# A helical minibinder against a Streptomyces SH3 domain-containing protein

Target, from an SH3 domain-containing protein of Streptomyces: MRGLRPALIGAGIAGALMAAASTAPAQAVSSPAAATHVSPARALLWIPSTGGWIKTCKESTCSKVVYAANRDQLWGIRYENNRFGNRWYQVVTVAGDRGWIWCGNTEAPCHD

Starting binder, 73 residues: MSKKEKRKLKKLLREFLKLAYKIQKNGEIELLAELKIYIDTLAEFPDITKEELKFFRKFYEEQKEEYEKAKAQ

Computed backbone of the complex, before any changes:
């Protein structure tokens, strides 16, 4: 099964080191925050569930769609806060179910 | 949408996700044209929101842009 690309990277990523810290000093002027901005789409593509219901809307009282078991991988489309300020992720399951899951039932961040 | 159409949408989303995974994780960029076809098909379902379509299209454009940058190197 060859599907795996060595470009996985693994290593280079240490890419982390890109830029190896050392180069940062002078160029850091160029807005480190901007350099760290990862597109939400990429950051949200695969969100592990920690166990929780995917619901029809972004509140705990919304109707249930399907349970996302611990470690289920969800495709995160985007997130929104509900009227209480709580973050919910809009997701699709590998079975094609769609809905909203509370950030606390995922490994994805509840805050930026 | 009818129960039959909801099942069809669910199946289409499942296949769309498989394509997206292959493109992003495995680098199977040749599947971009097929991905685009699925996005256009999904857009015809009333239950698919404008926000979902915007995200799917953005994902497509980002992968296409990455591919074109890689070719130019």
């Amino acid at each position: 099964m060859r599907g795996l690309r060595p470009a996985l990277i693994g290593a280079g990523i240490a890419g982390a080191l890109m830029a190896a810290a050392s180069t940062a000093p002078a160029q850091a002027v160029s807005s480190p925050a901007a350099a760290t901005h990862v597109s939400p789409a990429r950051a949200l593509l695969w969100i592990p569930s920690t166990g929780g219901w995917i619901k029809t809307c972004k509140e705990s009282t919304c109707s249930k769609v399907v349970y996302a078991a611990n470690r289920d991988q969800l495709w995160g489309i985007r997130y929104e806060n509900n009227r209480f300020g709580n973050r919910w992720y809009q997701v699709v399951t590998v079975a094609g179910d769609r809905g909203w899951i509370w950030c606390g039932n995922t490994e994805a961040p509840c805050h930026d | 949408m009818s129960k039959k159409e909801k099942r069809k949408l669910k199946k289409l989303l499942r296949e769309f996700l498989k394509l997206a995974y292959k493109i992003q994780k495995n680098g199977e960029i040749e599947l971009l044209a097929e991905l685009k076809i699925y996005i256009d098909t999904l857009a015809e379902f009333p239950d698919i929101t404008k926000e979902e379509l915007k995200f799917f299209r953005k994902f497509y454009e980002e992968q296409k842009e990455e591919y074109e940058k890689a070719k130019a190197q």

The site is a group of strands and their neighboring loops. Target residues L45, W46, W75, I77, V92 and V94 offer a largely nonpolar surface, accompanied by the charged R78, D97 and R98. The starting binder meets it with helices 1 and 3 and the loop preceding helix 3.

All structures here, and all verdicts on whether binding rises, falls or stays level, are computed rather than measured. Each variant is made by one or more swaps in the template, the best binder so far.

1. Y21->M replaces a helix 1 tyrosine that lies against target W46. Against the target, the variant is predicted to perform on par with the template, which stays unchanged. Methionine also rests on W46, while binder K25 leaves that ring and binder F55 reaches target L45. A flexible nonpolar chain can apparently stand in for the aromatic ring.

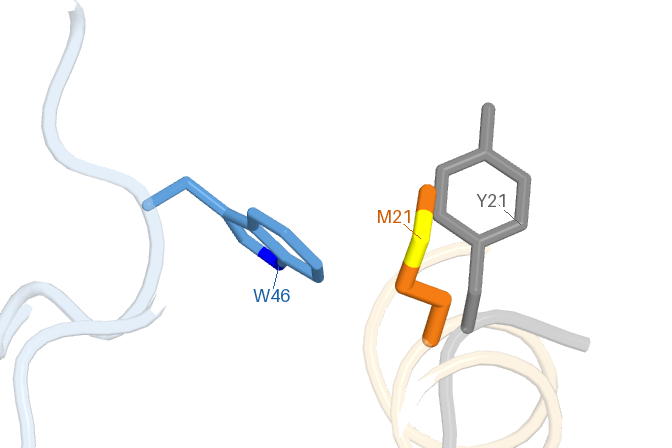
Y21->M beside target W46, with the old side chain in gray, the new one in orange and the target in blue. Dashes in these pictures mark polar contacts in a single prediction; the text goes by what most predictions agree on, which may be fewer bonds.

2. I48->Y alters a loop isoleucine that only grazes target R98. It seems from the modelling that this swap is unfavorable to binding, and it is dropped. The variant has no reliable pose, so no new contacts can be read; the larger ring may be hard for the loop to accommodate.

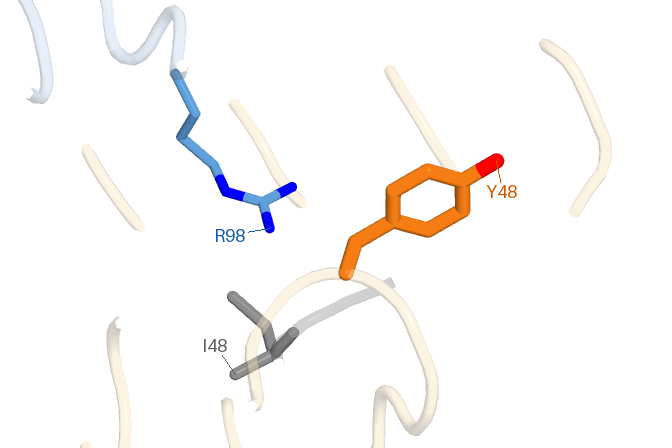
I48->Y near target R98, with the variant laid onto the template's pose.

3. F59->L changes a helix 3 phenylalanine in glancing contact with target L45 and W75. Provided this swap is present, the binder's hold is expected to tighten, and the variant becomes the template. Leucine settles against target A43 and L44 as the binder shifts. Binder Y21 gains target W75, binder F16 and A20 lose it, and binder K25 leaves target W46. The smaller side chain may allow a better seating overall.

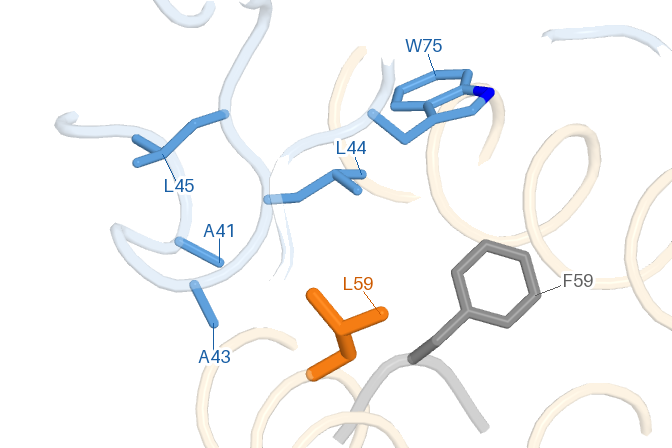
F59->L among target A41, A43, L44, L45 and W75.

4. F55->S puts serine in place of a helix 3 ring that rests on target A43, L44 and I77. If the binder undergoes this swap, its complex is predicted to form far more readily, and serine is carried forward. S55 hydrogen-bonds to target W75 and still touches I77. The binder moves again: its Q24 hydrogen-bonds to target W46, its F56 meets target W75, and its E52 meets target I77 while giving up a hydrogen bond to target Q90. A small polar residue probably both supplies a partner for the tryptophan and makes room for its neighbors to engage.

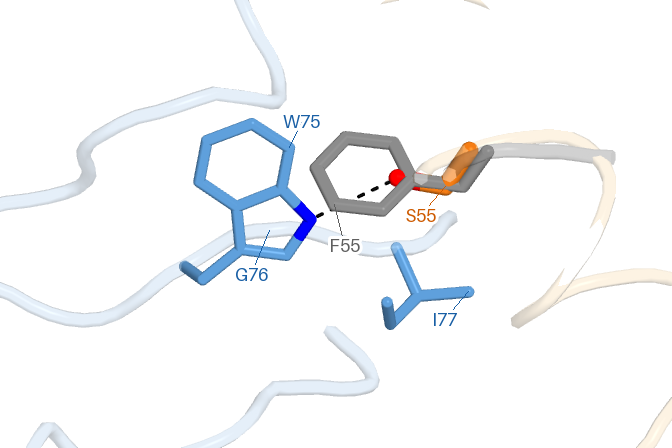
F55->S with target W75, G76 and I77, the old binder laid onto the new pose.

5. Y21->M is now made in the new template, where the tyrosine still leans on target W46. Seemingly, the variant's computed affinity is about the same as the template's, so tyrosine stays. Methionine keeps the W46 contact despite a shift in pose, again suggesting that the tyrosine hydroxyl adds little.

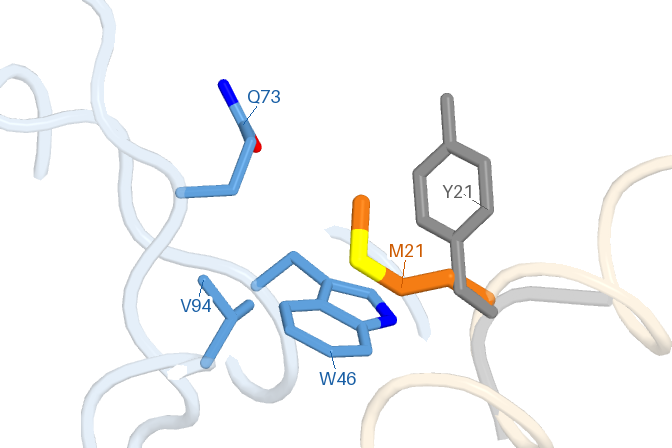
Y21->M with target W46, Q73 and V94.

6. A20->G/E51->K/Q63->R changes an alanine that brushes target W75, a glutamate salt-bridged to target R78, and a glutamine that just reaches target I9. Carrying these swaps, the binder is probably far weaker than the template, by prediction, and none is kept. No dependable pose emerges. Lysine could repel R78 and glycine could destabilize helix 1, but their effects cannot be separated.

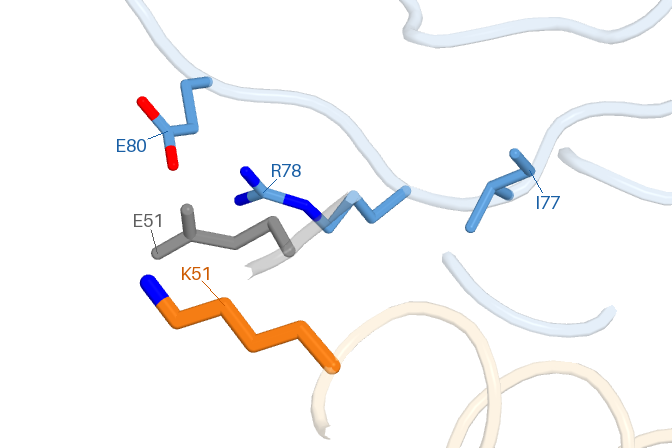
E51->K with target I77, R78 and E80.

7. L59->R exchanges a leucine, now resting on target W75, for arginine. Against the target, this variant is modelled to perform far worse than the template, and leucine remains. Arginine lies along target L45 and W75, and in the shifted pose binder F16 and A20 also touch W75. These added contacts do not explain the loss; the cost of placing a charge on a nonpolar surface may.

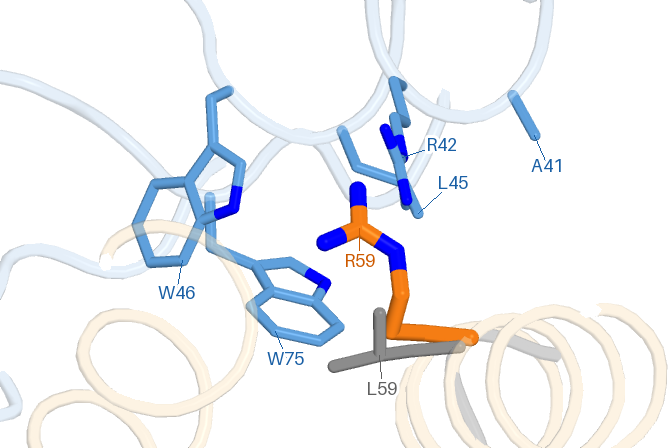
L59->R with target A41, R42, L45, W46 and W75, the old binder laid onto the new pose.

8. Q24->A/G27->Y/E52->Q alters the glutamine hydrogen-bonded to target W46, a loop glycine with no lasting target contact, and a glutamate that touches target I77 and pairs with target R98. It seems that this combination is strongly unfavorable to predicted binding, and it is discarded. The binder cannot be placed with confidence. Alanine cannot make the hydrogen bond, nor glutamine the salt bridge, though no single swap can be blamed from this variant.

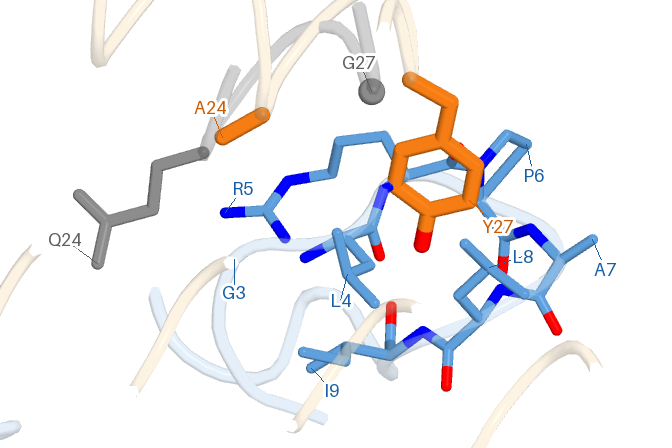
Q24->A and G27->Y with target G3 through I9, the variant laid onto the template's pose.

9. S55->L replaces the serine that hydrogen-bonds to target W75 and touches I77. Provided leucine is present, the binder's hold is expected to loosen greatly, so serine stays. No trustworthy pose results. Leucine, like the original phenylalanine, is bulky and lacks a hydroxyl, which suggests that this position rewards small size, hydrogen bonding or both.

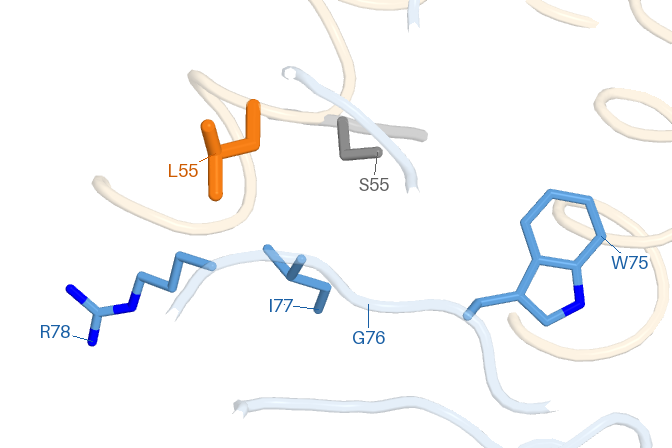
S55->L with target W75, G76, I77 and R78.

10. Q24->A, on its own, removes the amide that hydrogen-bonds to target W46. If the binder undergoes this swap, the complex is predicted to form far less readily, and the template stands. Alanine merely skims target R42. As the pose shifts, binder S55 trades its bond to target W75 for one to the backbone of target I77, and binder E51 loses its salt bridge to target R78, although binder E52 regains a bond to target Q90. The glutamine appears to hold the wider interface in register.

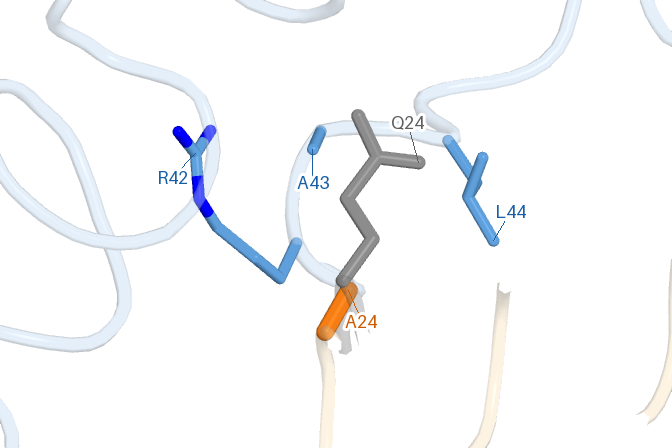
Q24->A with target R42, A43 and L44, the old binder laid onto the new pose.

11. L13->P/L17->Y/F56->M changes three nonpolar residues: the first lies on target V92 and R98, the second on target W46, W75 and V92, and the third on target W75 and I77. Seemingly, the variant's computed affinity is far lower than the template's, and it is set aside. Its pose is uncertain. Proline may disrupt helix 1, but crowding by tyrosine or loss of the phenyl ring could also contribute.

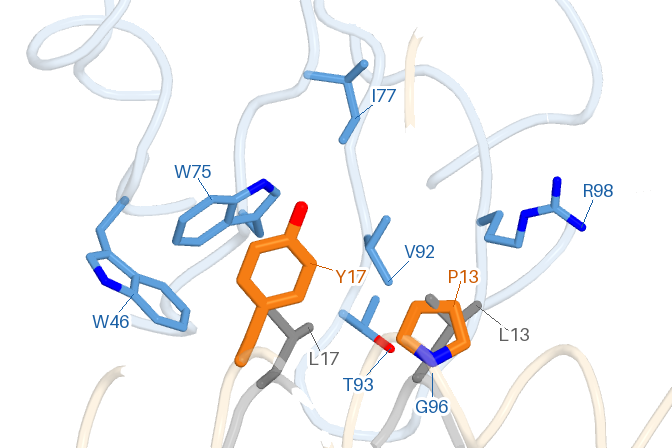
L17->Y and L13->P with target residues including W46, W75, V92 and R98, the variant laid onto the template's pose.

12. I29->V shortens a helix 2 isoleucine that touches target L4. Carrying valine, the binder is probably no different from the template in predicted strength, and the swap is not adopted. Valine finds no lasting partner, while a shift brings binder L13 against target G96. The L4 contact looks dispensable.

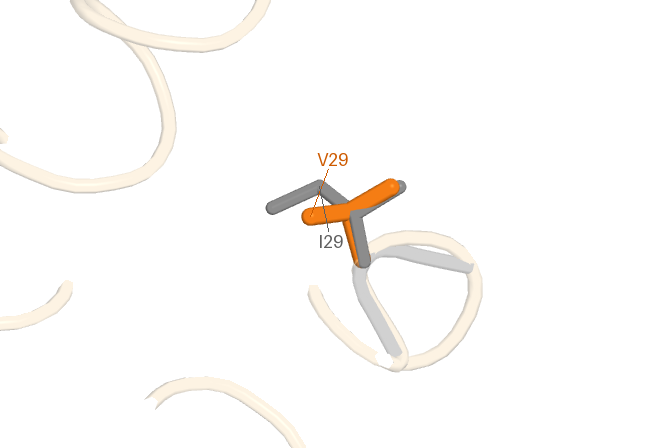
I29->V, the old binder laid onto the new pose, with no target residue near enough to draw.

13. L17->Q introduces an amide where leucine meets target W46, W75 and V92. Against the target, the variant is predicted to perform about as well as the template, which is retained. Glutamine loses W46, keeps W75 and V92, and hydrogen-bonds to the backbone of target T93. Binder F16 and A20 move onto target W75. These gains may offset the lost nonpolar contact.

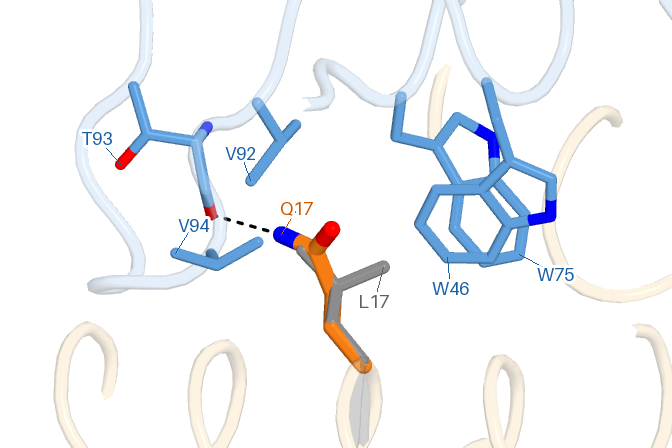
L17->Q with target W46, W75, V92, T93 and V94, the old binder laid onto the new pose.

14. L13->F enlarges the leucine seated on target V92 and R98. It seems that this swap, placed in the template, is highly unfavorable to modelled binding, so leucine is kept. Phenylalanine touches the same residues in a shifted pose. The contacts leave the loss unexplained, although a broad, rigid ring may fit this spot poorly.

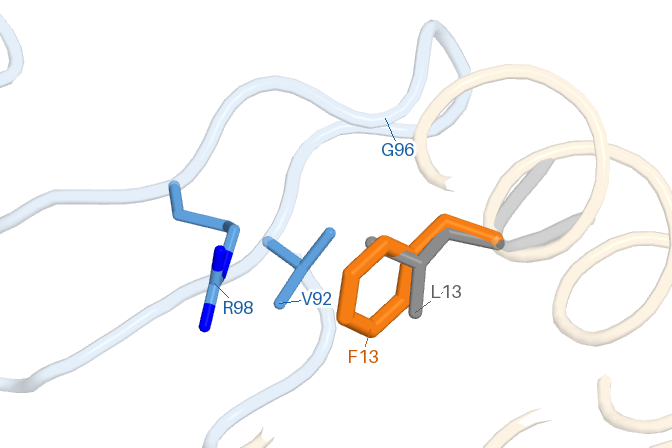
L13->F with target V92, G96 and R98, the old binder laid onto the new pose.

15. Y21->M/I29->F/L59->F changes residues that touch target W46, L4 and W75, respectively. Provided all three swaps are present, the binder's hold is expected to tighten, and this variant becomes the template. M21 spans target W46 and V94, F29 has no persistent target contact, and F59 covers target L45 and W75. With the accompanying shift, binder L13, F16 and L17 gain target G96, W75 and V94, respectively. Fuller nonpolar packing is a plausible cause, but no one swap can take the credit. Phenylalanine returns to a position where leucine earlier did better, perhaps because S55 has since reseated the helix.

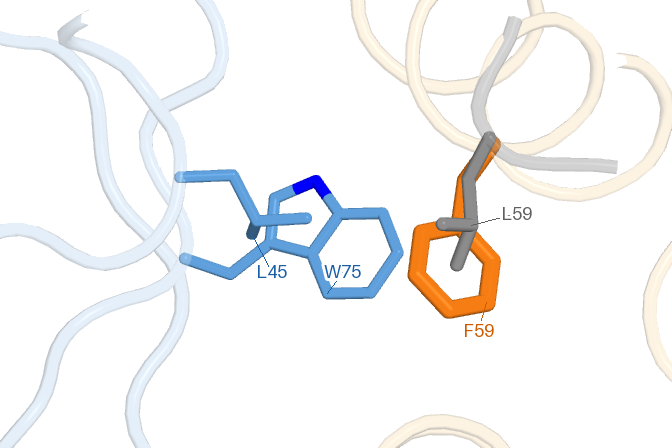
L59->F with target L45 and W75.

16. E66->A trims a helix 3 glutamate that paired with target R42 in the starting binder but has no stable partner in the template. If the binder undergoes this swap, the complex is predicted to form about as readily, and the template is unchanged. The pose shifts and alanine likewise makes no lasting contact, so the charge appears unnecessary here.

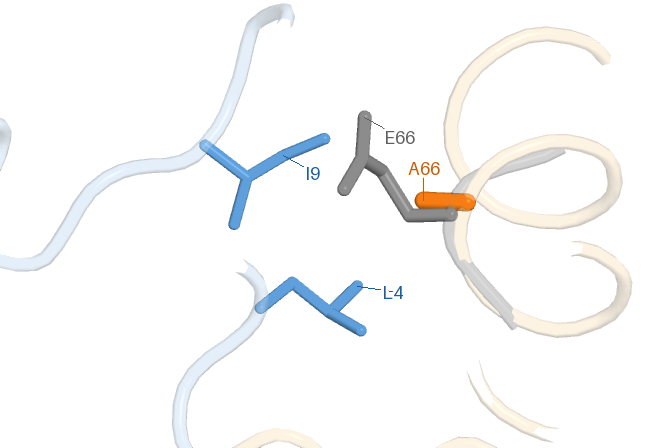
E66->A with target L4 and I9, the old binder laid onto the new pose.

17. I48->D puts an acid in place of the loop isoleucine that lightly touches target R98. Seemingly, the variant's computed affinity is lower than the template's, and isoleucine stays. Aspartate forms no steady contact, even with R98, and the binder adopts a different pose. Since tyrosine also does worse here, isoleucine may help shape the loop in which binder D47 bonds through its backbone to target R98.

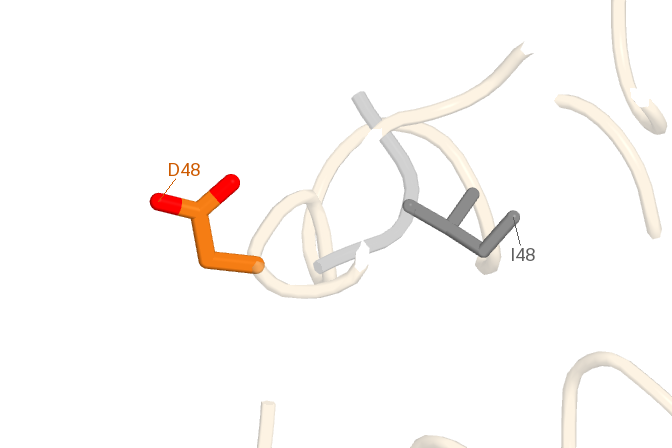
I48->D, the old binder laid onto the new pose, with no target residue near enough to draw.

The best design overall is variant 15, predicted to bind far better than the starting binder, with a confidently modelled interface. Its net changes are Y21->M/I29->F/F55->S, position 59 having returned to phenylalanine.

Final binder: MSKKEKRKLKKLLREFLKLAMKIQKNGEFELLAELKIYIDTLAEFPDITKEELKSFRKFYEEQKEEYEKAKAQ

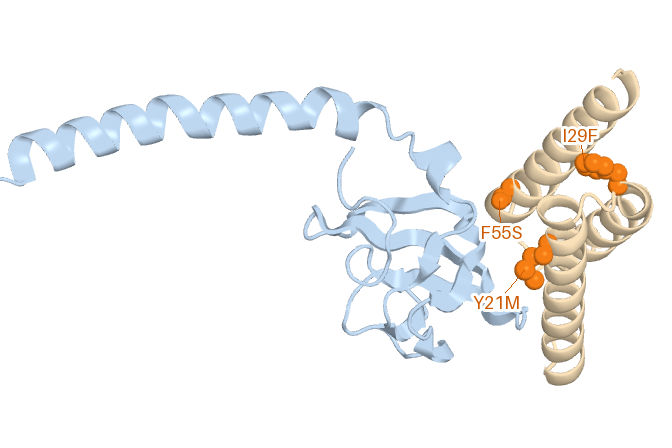
The final complex, with the target in pale blue, the binder in pale orange and the side chains that differ from the start as orange spheres.

The predictions favor a binder that surrounds target W46 and W75 with nonpolar side chains and offers each a hydrogen bond. The clearest preferences are for glutamine at binder position 24 and a small polar residue, serine, at 55. Leucine suits position 13, against target V92 and R98, and binder F16, L17, A20, M21, F56 and F59 complete the packing. Position 21 accepts tyrosine or methionine, 17 tolerates glutamine, and 59 takes leucine or phenylalanine, apparently according to context. Around this core, binder K10, E51 and E52 pair with target D97, R78 and R98, respectively, though none is tested alone. Positions 29 and 66 appear permissive.

The predictions disfavor bulky nonpolar residues at binder position 55, alanine at 24, phenylalanine at 13, arginine at 59, and tyrosine or aspartate at 48. On the weaker evidence of combined swaps, they also favor keeping the acids at 51 and 52 and avoiding new glycine or proline in helix 1.